# Substitutions in an antibody Fv designed against transcription elongation factor GreAB

Target, GreAB from Pseudomonadota (possibly a single domain): MSRAFTKESTDDLVAGELPERPVPVHPNYVTPRGLEQLQARAKALQGEHEKLLAQAEEDSAAKQKLREIERDQRYLKAQLERAESVDPAGQPRDEVHFGAAVTMRGEDGKAHRFAIVGDDEADVAAGRISWASPLAKAMMGARVGDSVKWHRPAGDAEVEIVEIAYPRKS

Starting Fv: VH: EVQLQQSGADLVKPGASVKLSCTASGFELTKREVHWVKQRPEQGLEWIGRILLLFFVAKYDPKFQGKATITTDTSSNTAYLQLSSLTSEDTAVYYCASTDRYRPRTMEYWGQGTSVTVSS VL: DIQMTQSPASLSASVGETVTITCRASGNIKTDVAWYQQKQGKSPQLLVYSTDKLEDGVPSRFSGSGSGTQYSLKINSLQPEDFGSYYCQHQRNSLLTFGGGTKLEIK

Predicted complex (target, then binder):
Amino acid sequence: MSRAFTKESTDDLVAGELPERPVPVHPNYVTPRGLEQLQARAKALQGEHEKLLAQAEEDSAAKQKLREIERDQRYLKAQLERAESVDPAGQPRDEVHFGAAVTMRGEDGKAHRFAIVGDDEADVAAGRISWASPLAKAMMGARVGDSVKWHRPAGDAEVEIVEIAYPRKS
Amino acid sequence: EVQLQQSGADLVKPGASVKLSCTASGFELTKREVHWVKQRPEQGLEWIGRILLLFFVAKYDPKFQGKATITTDTSSNTAYLQLSSLTSEDTAVYYCASTDRYRPRTMEYWGQGTSVTVSS
Amino acid sequence: DIQMTQSPASLSASVGETVTITCRASGNIKTDVAWYQQKQGKSPQLLVYSTDKLEDGVPSRFSGSGSGTQYSLKINSLQPEDFGSYYCQHQRNSLLTFGGGTKLEIK
């Protein structure tokens, strides 16, 4: 038995064992692809929720997983309600803005490329950073040839913007 | 007609804060950058900072880090400049200006200025 | 960081004269200098952008030029309405900087 996205159904849980996923206070800008991915993720979670709900009476692991899914559903619902899709075609193409793929060069001469995307699209290993990240904020508004200061745990670094590209319309 | 209308003059005490407003009519601020500029009596122009409205990212001249905060309210088409811990050095006229999206970094439209006087 | 030194700080000239105002950067900057005019008691107004492009409505007696570390605003055949203060402005690394200004006064 489960109530979809009701805090009262989680009152049966041991309080504090399953913390809510924080929803950022800044805007939820998304790429068109990122919006599609959020929608697909929400749909997949709904299907998994329905499947596990049928199992939960017999299996304490299924009950725990159901609580995790319901938490994630609340998060995704909030993010989808707040989502603001940003069309890369409308960006000033000579400046770093949301949706840009930016090539930068550090003081060691090595080039790195990052796409600036929404919070839920970020994956540093795949070369995607959140627009709200310190690196993205440092680069925002910069043009090719500008140097920006990136504040990081290892200390401040100077990076030069080498290339700015925006995805073409699909 | 394109216009930036700024809030009226303020007389404030040292140590207080003030929040100045800049309201656009005839265009949407969300399609532009908003800049704030300080001019002390008989002095030149000093750039305080700007806000990239789509991202709510403000950038400041290092001299104004911790002194100035630039924010927006897109529903009222208004940008704000908040100044904290006021001293006599903050006595000045403060201008807002906007850029044309097609000619970035050109402050094409200017508000009329807001006079802030800090005195005990 | 890059500082902008504007000269002269003050200039007296007669109607009909030609004057030149200069702005020098402490290091090499891109060709992205703007010039503003501010008349007494008024807000600044854009004159020149991108070093040498005139804003719409600005008389052709105004011209901008420069490259590297030195940029200039030239005013040919001064008119009575040209007296006031002039500021160069540069952007680098997402920060904007004004020159110290030039007060152009009638002789």

The site consists mostly of loops around target residues 27–29, 90–98, 131 and 140–144, with short helical stretches and a strand at 145–148. Numbering is sequential along each chain rather than by an antibody scheme. Binder residues are marked VH or VL, and unmarked residues belong to the target. All structures, and the effect of every substitution, are computed rather than measured. Each variant is compared with its parent, the best design up to that point.

## VH Arg105→Asn

With VH Arg105→Asn applied, predicted binding to the target is reduced. The substitution replaces a long, positive side chain in CDR-H3 with a short, neutral amide. Neither parent nor variant docks reliably, so the loss cannot be traced to a contact. Arginine is retained.

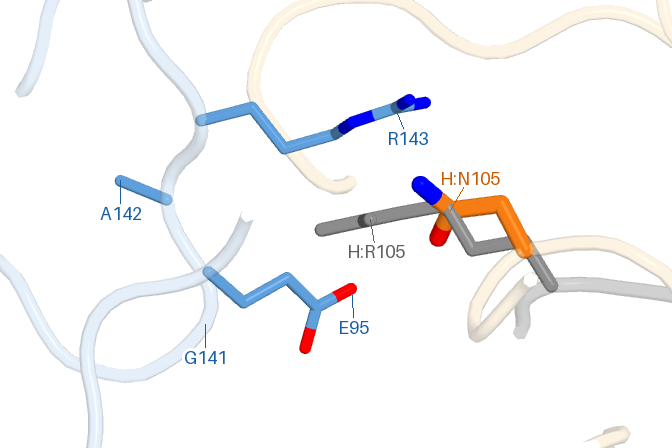
VH Arg105→Asn near Glu95 and Gly141–Arg143, with the old side chain gray, the new one orange and target residues blue. Each close-up shows one of several predicted models, with close polar atoms joined by dashes; the text follows the consensus of the predictions, so the two can differ.

## VH Arg101→Gly

For VH Arg101→Gly, predicted affinity is about the same. Glycine removes a charge and makes CDR-H3 more flexible, but the binding mode remains uncertain and offers no explanation. The parent stands.

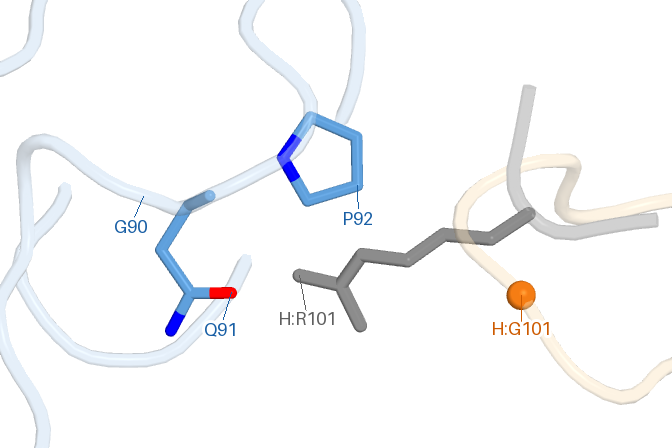
VH Arg101→Gly near Gly90, Gln91 and Pro92.

## VH Glu33→Leu/Arg50→Asn

Modelled engagement of the target by the VH Glu33→Leu/Arg50→Asn variant wanes. CDR-H1 loses a negative charge and CDR-H2 a positive one. With no dependable model of either complex, the two effects cannot be separated, and both substitutions are dropped.

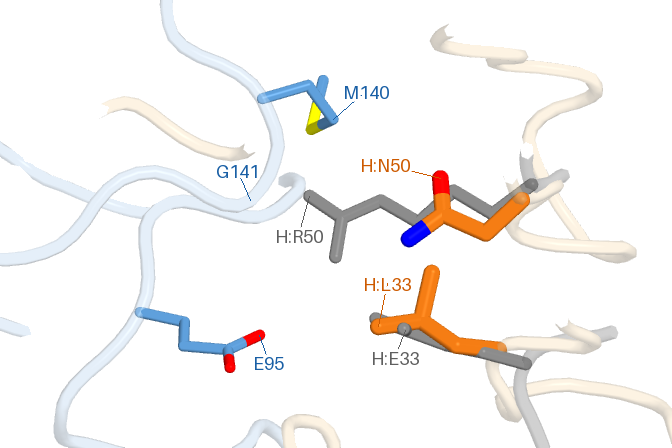
VH Glu33→Leu/Arg50→Asn near Glu95, Met140 and Gly141.

## VH Phe55→Val

Engineered into the parent, VH Phe55→Val greatly tightens predicted binding. The Fv now adopts a defined position, with this CDR-H2 valine resting against Trp131 and Met140. A branched hydrocarbon suits these nonpolar side chains, although the contacts do not explain why phenylalanine, also nonpolar, fares worse. This variant becomes the parent.

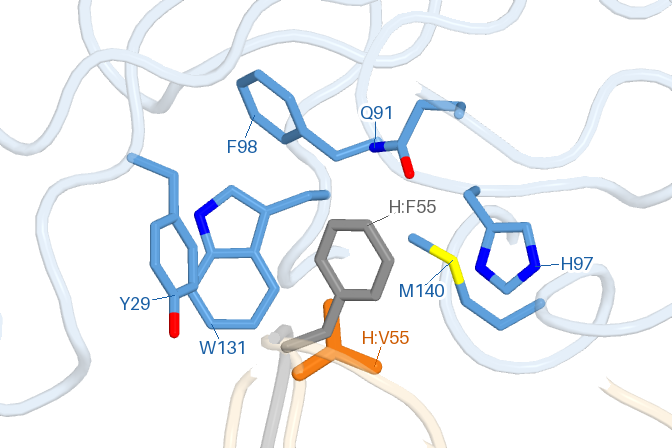
VH Phe55→Val among Tyr29, His97, Phe98, Trp131 and Met140.

## VH Val55→Tyr/VL Ser94→Leu

With VH Val55→Tyr/VL Ser94→Leu applied, binding is predicted to be greatly enhanced. The tyrosine keeps valine's contacts with Trp131 and Met140 and extends to Tyr29, His97 and Phe98. It also hydrogen-bonds to His97 and to the backbone of Phe98. A ring tipped with a hydroxyl thus appears to satisfy both the aromatic lining and the polar groups of this pocket.

In CDR-L3, VL Leu94 gives up serine's hydrogen bonds with Gly141, Ala142 and Asp146 for nonpolar contact with Gly141, Ala142 and Val148. Elsewhere, VH Arg101 gains a hydrogen bond to the Gly90 backbone, while VH Arg50 and VH Lys59 lose theirs to the target backbone. The gain belongs to the pair of substitutions, and both are carried forward.

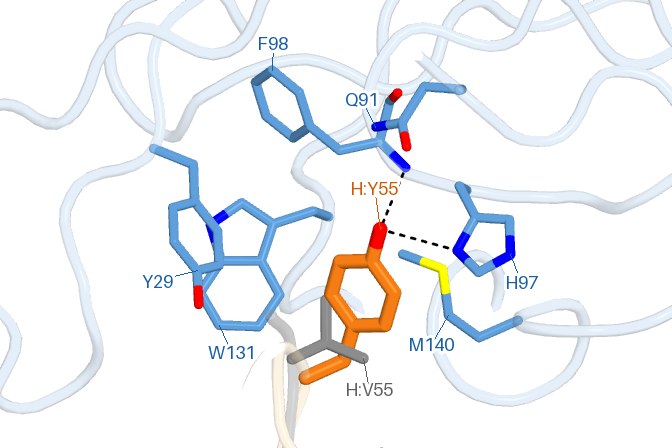
VH Val55→Tyr among Tyr29, His97, Phe98, Trp131 and Met140.

## VL Arg92→Lys

VL Arg92→Lys leaves computed affinity roughly unchanged. The CDR-L3 arginine only grazes Asp146, whereas lysine hydrogen-bonds to the Gly145 backbone. The charge is conserved, and the new bond brings no evident advantage. The parent is kept.

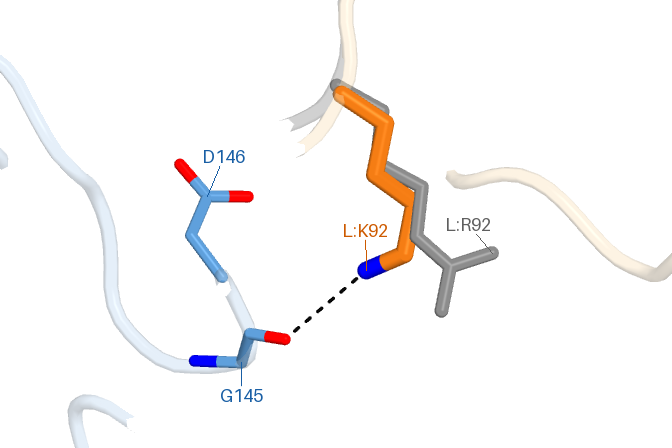
VL Arg92→Lys beside Gly145 and Asp146.

## VH Tyr55→Gly

Predicted engagement by the VH Tyr55→Gly variant falls sharply. Glycine makes no persistent contact, so all of tyrosine's packing and hydrogen bonding disappears. The neighboring VH Leu54 and VH Phe56 pick up contacts, with Tyr29 and with His26 and Trp131 respectively, but do not make up the loss. This single substitution indicates that the interface depends heavily on filling the pocket. Tyrosine stays.

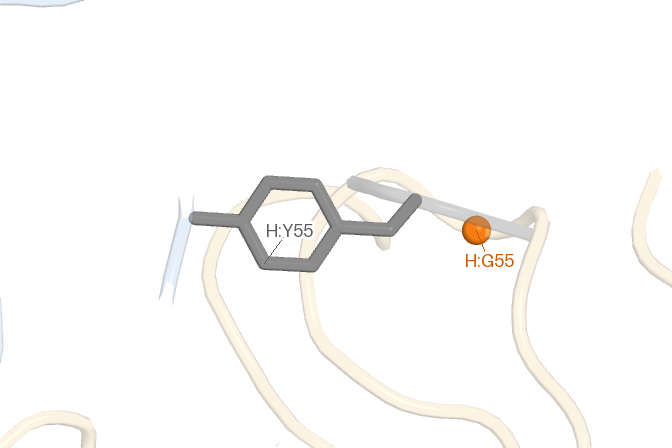
VH Tyr55→Gly, with the old binder laid onto the new pose and no target residue close enough to draw.

## VL Asn93→Thr

Introduced into the parent, VL Asn93→Thr approximately preserves modelled binding. The CDR-L3 asparagine hydrogen-bonds through its own backbone to Asp146, and both bonds to and lies against Ser147. The shorter-reaching threonine merely brushes Asp146, and VL Leu94 loses touch with Gly141 and Val148. New interactions may compensate, including a salt bridge from VH Arg105 to Asp146 and a hydrogen bond from VH Lys59 to the Ala138 backbone. The substitution is not adopted.

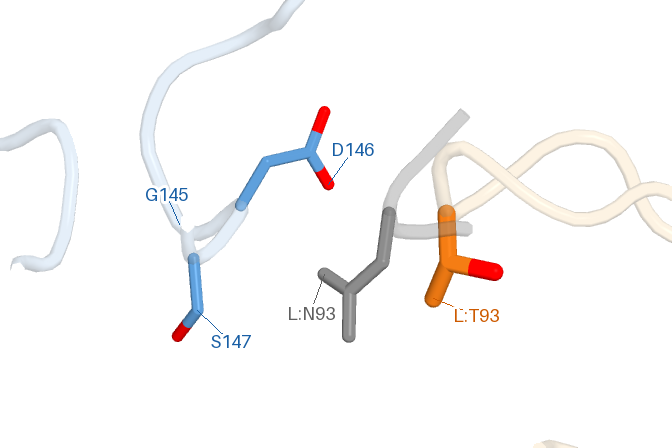
VL Asn93→Thr beside Gly145, Asp146 and Ser147.

## VH Leu52→Arg/VL Asn93→Asp

With VH Leu52→Arg/VL Asn93→Asp applied, expected binding is reduced. The CDR-H2 arginine contacts Met140 as leucine does, but brings a charge to a nonpolar surface. The aspartate keeps asparagine's contacts while placing a negative charge close to Asp146. VH Arg101 also loses its bond to Gly90. Either new charge could be responsible, and neither substitution is kept.

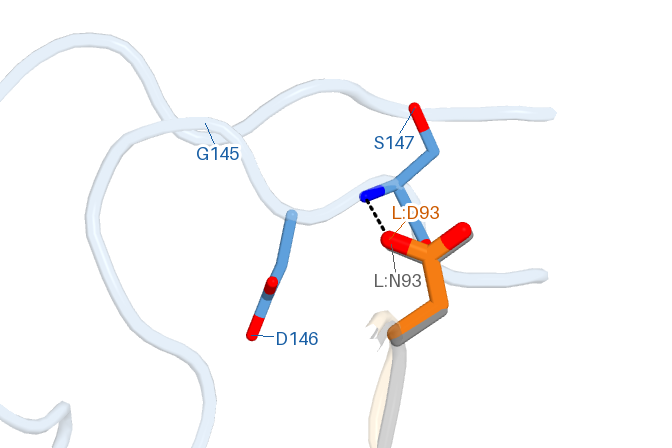
VL Asn93→Asp beside Gly145, Asp146 and Ser147.

## VH Leu54→Ile/VL Asp32→Arg

For VH Leu54→Ile/VL Asp32→Arg, predicted affinity worsens. The CDR-H2 isoleucine retains a main-chain hydrogen bond to Tyr29 and adds packing against it. In CDR-L1, the charge reversal replaces a salt bridge to Arg143 with a close approach of like charges. The new arginine does pair with Asp146 and bond to the Val144 backbone, but VL Asn93 and VL Leu94 lose packing on the strand. The reversal is the likelier cause, though it is not tested alone. The parent is retained.

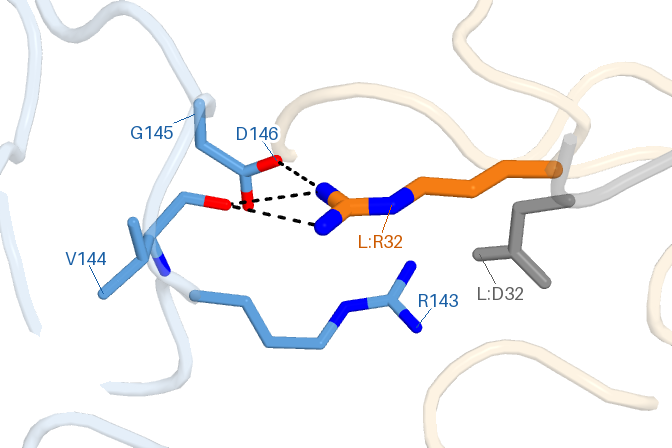
VL Asp32→Arg near Arg143, Val144 and Asp146, with the old binder laid onto the new pose.

## VH Tyr55→Phe/VL Asn93→Asp

Computed engagement by the VH Tyr55→Phe/VL Asn93→Asp variant weakens greatly. Phenylalanine touches the same pocket residues as tyrosine but, lacking the hydroxyl, forms neither the His97 nor the Phe98 hydrogen bond. The aspartate again sits near the like charge of Asp146. Because the earlier variant carrying this aspartate loses less, the missing hydroxyl probably contributes substantially, although neither variant isolates it. Both substitutions are discarded.

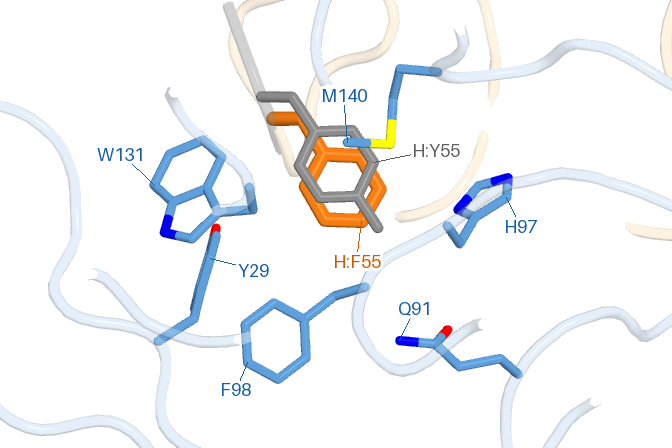
VH Tyr55→Phe among Tyr29, His97, Phe98, Trp131 and Met140.

## VH Glu33→Ser/Pro104→Ser

Built into the parent, VH Glu33→Ser/Pro104→Ser is predicted to leave binding about level. Serine at VH position 33 removes a negative charge near Glu95 and makes no lasting contact. At VH position 104, in CDR-H3, a hydrogen bond to Glu95 replaces proline's packing against it. Both changes look chemically reasonable, and the contacts do not explain the absence of a gain. The parent stands.

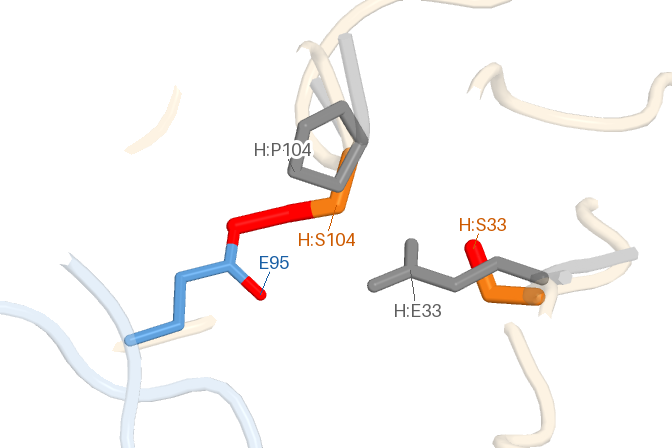
VH Glu33→Ser/Pro104→Ser beside Glu95.

## VH Tyr102→Leu

With VH Tyr102→Leu applied, predicted binding is essentially maintained. Neither side chain at this CDR-H3 position contacts the target consistently, which probably accounts for the tolerance. Tyrosine is kept.

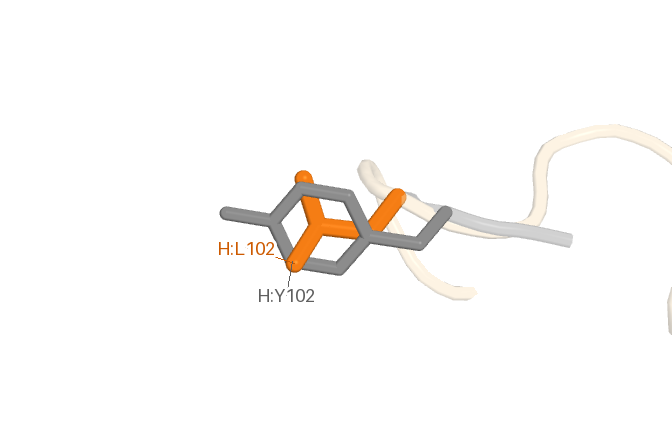
VH Tyr102→Leu, with no target residue close enough to draw.

## VH Leu52→Asn/VL Asn93→Tyr

For VH Leu52→Asn/VL Asn93→Tyr, modelled affinity is little changed. The new asparagine loses leucine's contact with Met140, and the tyrosine trades hydrogen bonds with Asp146 and Ser147 for packing against Gly145 and Asp146. VH Arg101 and VH Pro104 disengage, while VH Lys59 gains contact with Ala138 and bonds to the backbones of Lys137 and Met140. These shifts may offset one another. The variant is not carried forward.

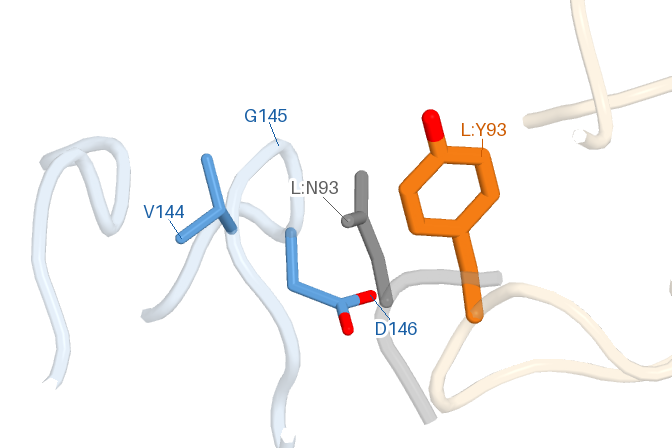
VL Asn93→Tyr near Val144, Gly145 and Asp146, with the old binder laid onto the new pose.

## The final design

The best design overall is the VH Val55→Tyr/VL Ser94→Leu variant: VH: EVQLQQSGADLVKPGASVKLSCTASGFELTKREVHWVKQRPEQGLEWIGRILLLYFVAKYDPKFQGKATITTDTSSNTAYLQLSSLTSEDTAVYYCASTDRYRPRTMEYWGQGTSVTVSS VL: DIQMTQSPASLSASVGETVTITCRASGNIKTDVAWYQQKQGKSPQLLVYSTDKLEDGVPSRFSGSGSGTQYSLKINSLQPEDFGSYYCQHQRNLLLTFGGGTKLEIK

It differs from the start by VH Phe55→Tyr/VL Ser94→Leu, has a confidently modelled interface and is predicted to bind far better.

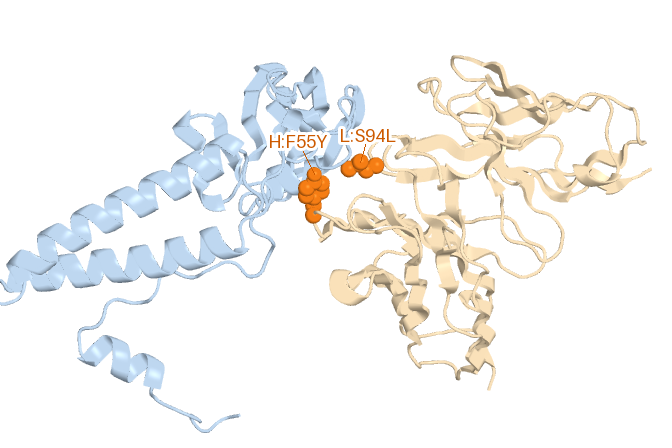
The final complex, with the target pale blue, the binder pale orange and side chains that differ from the start as orange spheres.

## What the predictions favor

The clearest preference is for tyrosine at VH position 55, filling the pocket of Tyr29, His97, Phe98, Trp131 and Met140 while hydrogen-bonding within it. Nonpolar VH Leu52, Phe56 and Val57 surround it, contacting Met140, Pro27 and Lys137 respectively. Leucine at VL position 94 covers Gly141, Ala142 and Val148, although its individual contribution is untested.

The remaining interface favors complementary charges: VH Arg105 pairs with Asp94 and Glu95, and VL Asp32 with Arg143. VL position 93 accommodates neutral residues of different sizes, and the changes tried at VL position 92 and VH position 102 make little difference.

Above all, the predictions disfavor emptying the pocket at VH position 55. On the less direct evidence of paired substitutions, they also argue against removing that tyrosine's hydroxyl, placing an acid at VL position 93 beside Asp146, or putting arginine at VL position 32 or VH position 52.